# Designing a minibinder against a ribosomal RNA methyltransferase

Our target is the 16S ribosomal RNA (adenine(1518)-N(6)/adenine(1519)-N(6))-dimethyltransferase of Salinispira pacifica, possibly just one domain of it. The site spans a loop and helix from P122 to Y136, and a second stretch from E167 to R191.

Target sequence: MDCLPPVEGREVWEIGPGIGALSRELLDRSARVTMFEIDRGFIALLKELFKADIHNGSLRIVEGDASKTLFSQPERPGMIIGNLPYNVGSGIISRLLTSGFHDLPMVFTLQKEVVERICANPGTPRYGSFSVLAQYAMECRNAGNISPGSFYPAPEVSSAILRMTPEKTSCGARELAILDAVLRTLFHNRRKTLANNIKKMGEGRRIKPANGTSPGQPPPP

We begin with a 64-residue minibinder that lays two helices against this surface.

Starting design: MTKEERKRRLKKLRRLLQPFLEILIRKVKEENSNPEEVEEIIKIFRERVKALIEALEDLIEKED

Every structure and outcome here comes from computation, not from an experiment. Each round modifies the best design so far and is compared with it. Substitutions are always in the binder.

## Round 1: L16H and L52N

Bearing L16H and L52N, the binder is predicted to bind far less strongly. L16, in helix 1, rests against the target's Q135 and Y136, and L52, in helix 2, against its V182. With both made polar, the model cannot place the binder reliably. Lost hydrophobic packing is a plausible cause, and we keep the starting design.

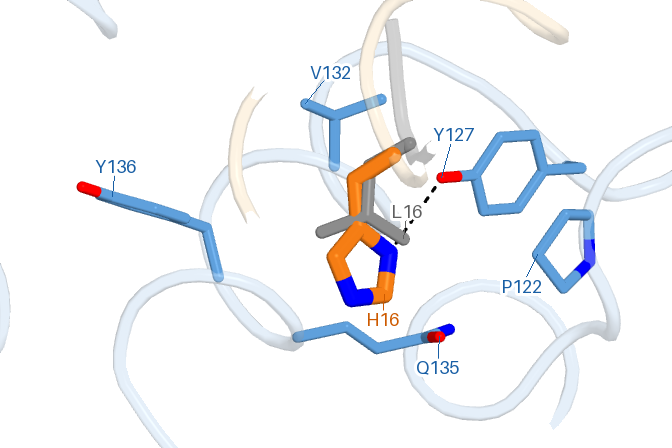
L16H near the target's Y127, Q135 and Y136, with the old side chain gray, the new one orange and target residues blue. Dashes in these pictures mark polar contacts in a single prediction; some don't hold up in repeat predictions, and the text doesn't count them.

## Round 2: R15Y and K27E

When R15Y and K27E are introduced, the modelled complex is tighter. Neither of the original helix 1 residues has a lasting contact. Now Y15 lies against the target's P122, a natural partner for an aromatic ring, and E27 forms a salt bridge with the target's R190. Either could account for the gain, and both are carried forward.

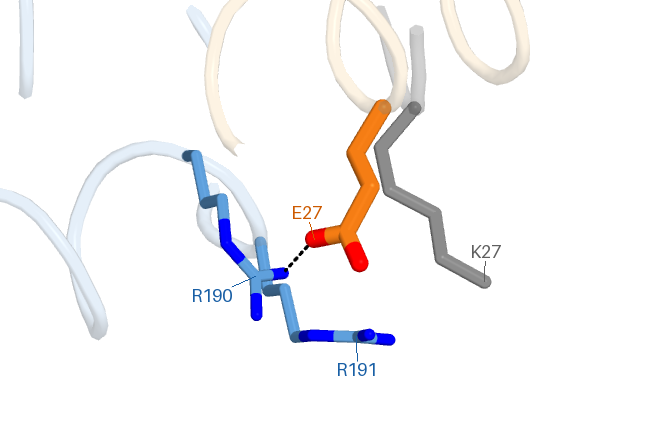
K27E beside the target's R190 and R191.

## Round 3: E5D and P19M

Adding E5D and P19M should make binding tighter. D5 touches the target's T169, just as the glutamate does. Proline at 19 reaches only the target's P122, while methionine extends to G123 and Y127 as well. Removing a mid-helix proline may also steady helix 1. Methionine looks the likelier contributor, though we cannot separate the two, and we keep both.

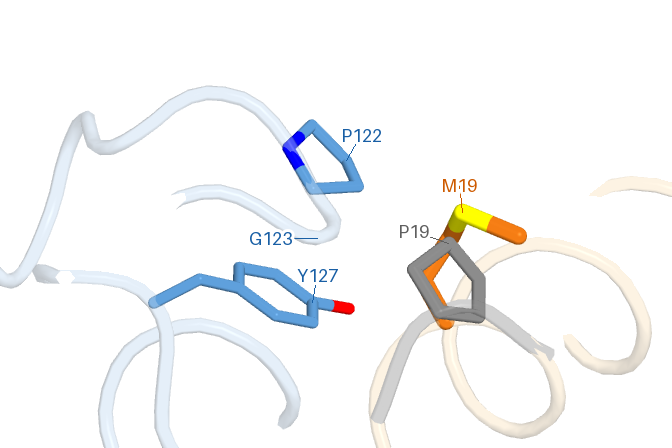
P19M with the target's P122, G123 and Y127.

## Round 4: Y15H and M19L

The mutant with Y15H and M19L is classed as strongly affinity-reducing in the prediction. The smaller ring of H15 only grazes the target's P122. L19 keeps P122 but lets go of G123 and Y127. Both changes thin the coverage of this loop, which may explain the drop, and we discard them.

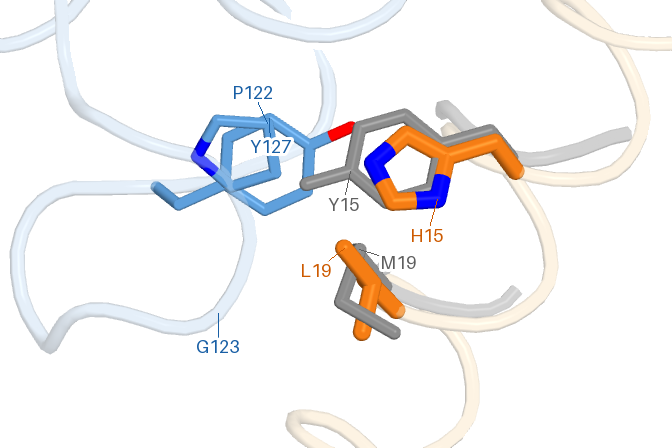
M19L and Y15H at the target's P122, G123 and Y127.

## Round 5: M19L and I41Y

Following M19L and I41Y, the complex shows greatly impaired predicted binding. Again L19 touches only the target's P122, while in helix 2, Y41 gives up isoleucine's contact with the target's L194. The repeat suggests that branched leucine lacks the reach needed at 19, although it is never tested alone. Neither substitution stays.

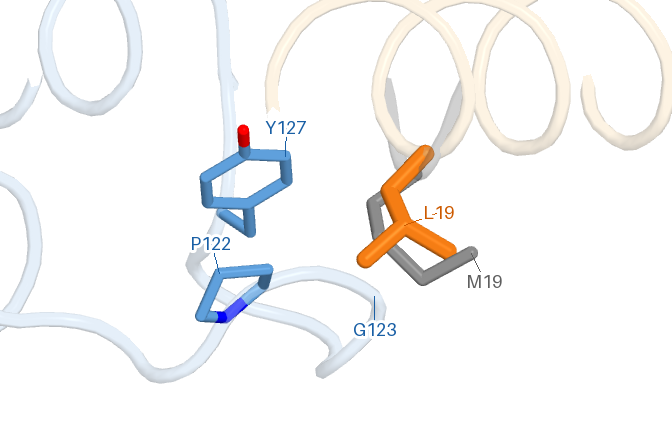
M19L beside the target's P122, G123 and Y127.

## Round 6: I23V and L56M

Bearing I23V and L56M, the binder is expected to bind more strongly. V23 keeps isoleucine's contact with the target's G123 and adds Y127. M56 retains the target's E175 and L179 but releases I178, which the binder's L59 picks up. The binder's L52 also gains the target's L179 and L183. Helix 2 seems to settle more snugly, and this pair joins the best design so far.

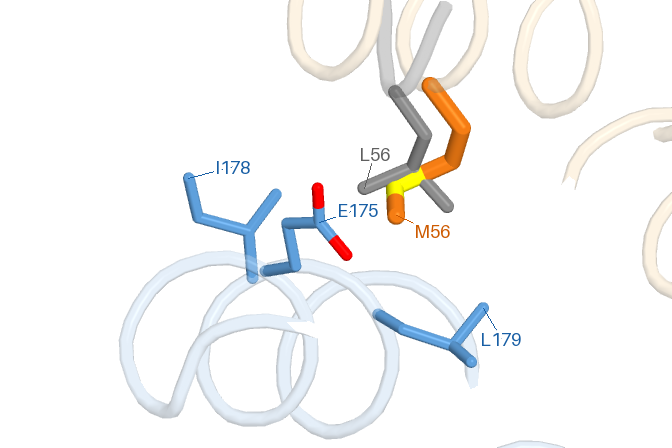
L56M among the target's E175, I178 and L179.

## Round 7: N32I and I44D

When N32I and I44D are introduced, the predicted complex is about as tight as before. Position 32, in the loop between the helices, goes from no stable contact to brushing the target's L194. Position 44, in helix 2, has no persistent partner before or after, which may be why it accepts a charge. The binder shifts position, and we adopt neither change.

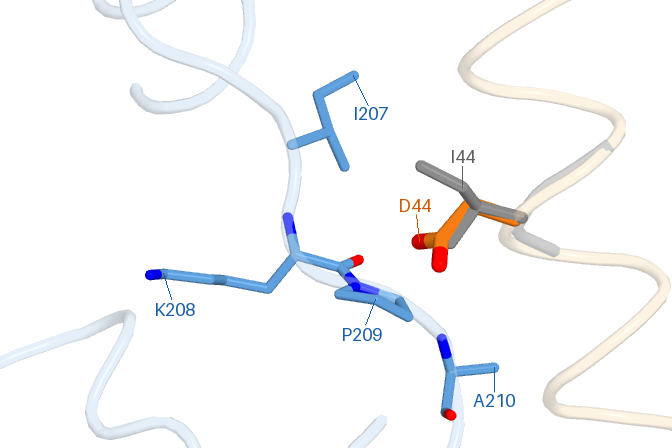
I44D with the target's I207, K208, P209 and A210, the old binder superimposed on the new pose.

## Round 8: L16V and L24Q

Adding L16V and L24Q should make binding much weaker. V16 preserves the backbone hydrogen bond to the target's Y127 and still meets Y136, but trades packing against Y127 and Q135 for V132. Q24 abandons leucine's contact with the target's F187 and hydrogen-bonds to R191. That bond apparently cannot repay the disturbed packing, so we leave both behind.

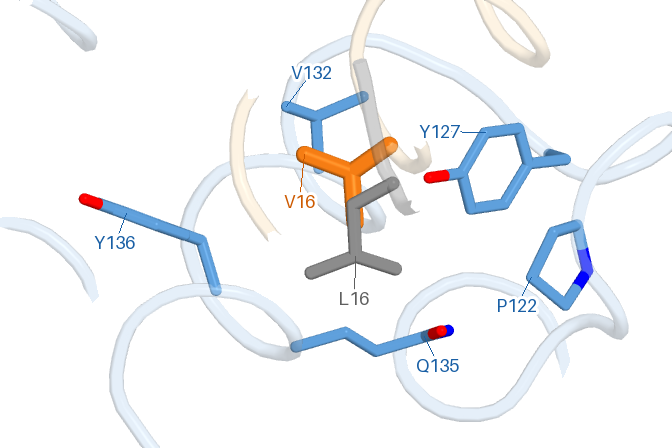
L16V amid the target's Y127, V132, Q135 and Y136.

## Round 9: L17E and F20S

The prediction puts the L17E and F20S mutant in the strongly affinity-reducing class. The binder's L17 sits against the target's V132, and F20 nestles among its G128, S129, V132, L183 and F187. After the change, no trustworthy pose emerges. Serine probably leaves that pocket empty, while glutamate brings charge to a greasy surface. Both are dropped.

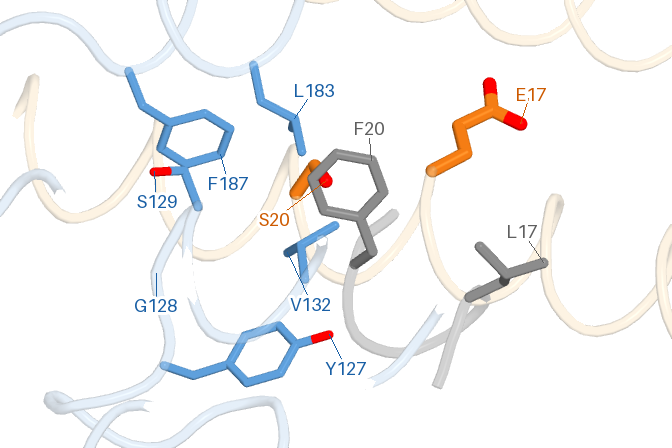
F20S and L17E with the target's S129, V132, L183 and F187.

## Round 10: R9V and L52N

Following R9V and L52N, modelled binding is severely impaired. R9 hydrogen-bonds to the backbone of the target's Y136 and lies along Y136, T169 and C171. Valine keeps only the Y136 packing. N52 still touches the target's V182 but loses L179 and L183. Each loss could matter, and we keep neither substitution.

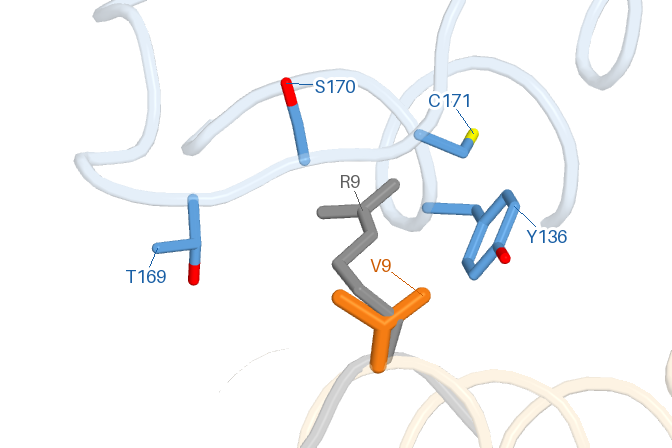
R9V near the target's Y136, T169 and C171, with the old binder overlaid on the new pose.

## Round 11: E31Y and F45Y

Bearing E31Y and F45Y, the binder has essentially unchanged predicted strength. Y31 just skims the target's I198, where glutamate has no regular partner. Y45 meets the target's F187 as phenylalanine does, so the added hydroxyl seems tolerated. The binder's L24 and E27 gain contacts with the target's R190, to no clear benefit, and the best design so far stands.

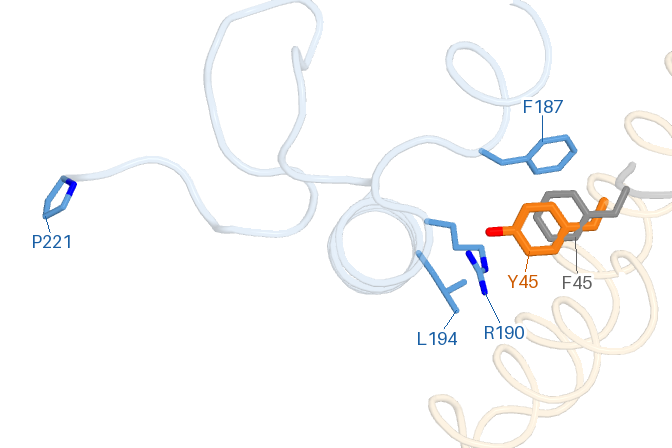
F45Y with the target's F187, R190 and L194.

## Round 12: L24F and E31Q

When L24F and E31Q are introduced, the computed complex is weaker. Position 31 has no stable contact either way. F24 leaves the target's F187 for L194, the binder shifts, and its L52 loses the target's L183. The ring may be too bulky for leucine's place, and we pass on this pair.

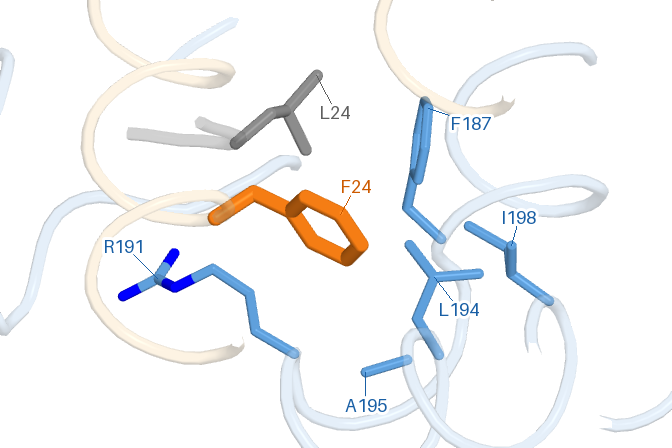
L24F near the target's F187, R191 and L194.

## Round 13: K12E and M19F

Adding K12E and M19F should weaken binding greatly. K12 forms a salt bridge with the target's E167 and a hydrogen bond to the backbone of Q135. Glutamate loses both and hardly reaches Q135 and Y136. F19 keeps methionine's partners, so suspicion falls on the charge reversal, though the ring is not cleared. Both are set aside.

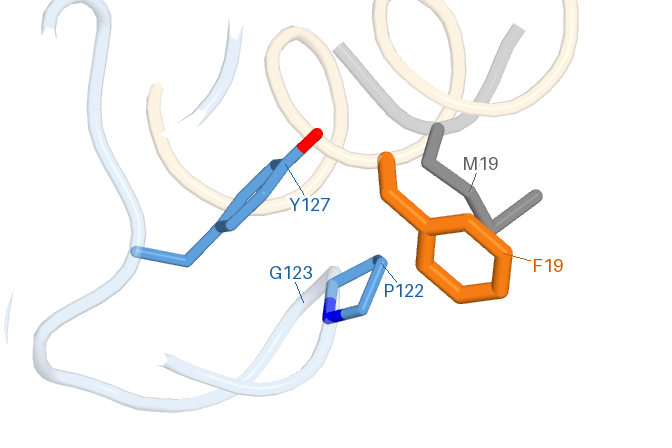
M19F against the target's P122, G123 and Y127.

## Round 14: K12E and L17F

The mutant combining K12E and L17F is classed as sharply affinity-reducing by the model. No dependable pose remains to inspect. We can infer that E12 would repel the target's E167, and that F17 might crowd the target's V132, where leucine fits. We retain neither.

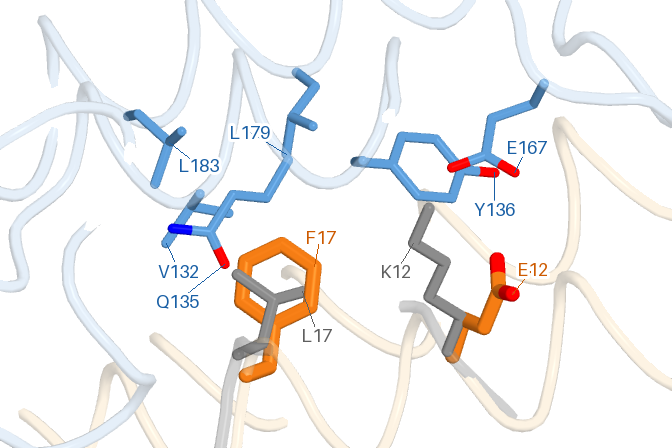
K12E and L17F near the target's V132, Q135 and E167, with the variant overlaid on the earlier design's pose.

## Round 15: R9I and L17K

Following R9I and L17K, predicted binding is heavily impaired, and the binder's placement is again uncertain. Isoleucine cannot supply arginine's hydrogen bond to the target's Y136 backbone, and lysine would put a charge by the target's V132. Either could be responsible, and neither is kept.

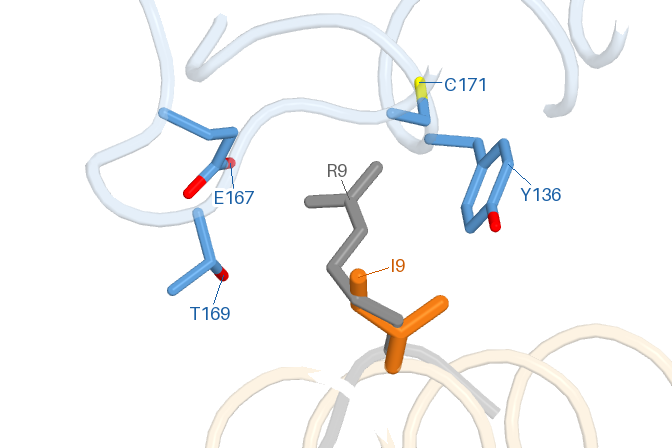
R9I near the target's Y136, T169 and C171, with the variant superimposed on the earlier design's pose.

## What this target wants

The best design overall comes from round 6 and carries E5D, R15Y, P19M, I23V, K27E and L56M. It is predicted to bind far better than the start, with a confidently modelled interface.

Final design: MTKEDRKRRLKKLRYLLQMFLEVLIREVKEENSNPEEVEEIIKIFRERVKALIEAMEDLIEKED

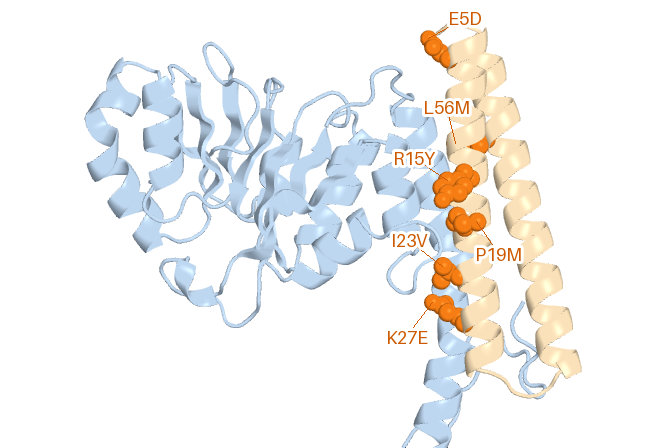
The final complex, with the target pale blue, the binder pale orange and side chains that differ from the start as orange spheres.

Because the substitutions come in pairs, individual preferences remain inferences. The predictions favor a hydrophobic core on the binder: F20 in the pocket by the target's V132 and F187, flanked by leucines at 16, 17 and 24. In helix 2, they favor L52 and M56 against the target's L179 and its neighbors, with an aromatic ring at 45 against F187.

Over the target's P122–Y127 loop, they favor tyrosine at 15, long, flexible methionine at 19 and compact valine at 23. At the edges, they favor long, positive R9 and K12 for the target's Y136 backbone and E167, and negative E27 toward its R190 and R191.

They disfavor polar or charged residues in the core, larger rings at 17 or 24, branched side chains at 9 or 19, and a negative charge at 12. Positions 31, 32 and 44 appear tolerant, but show no predicted gain from the changes tried.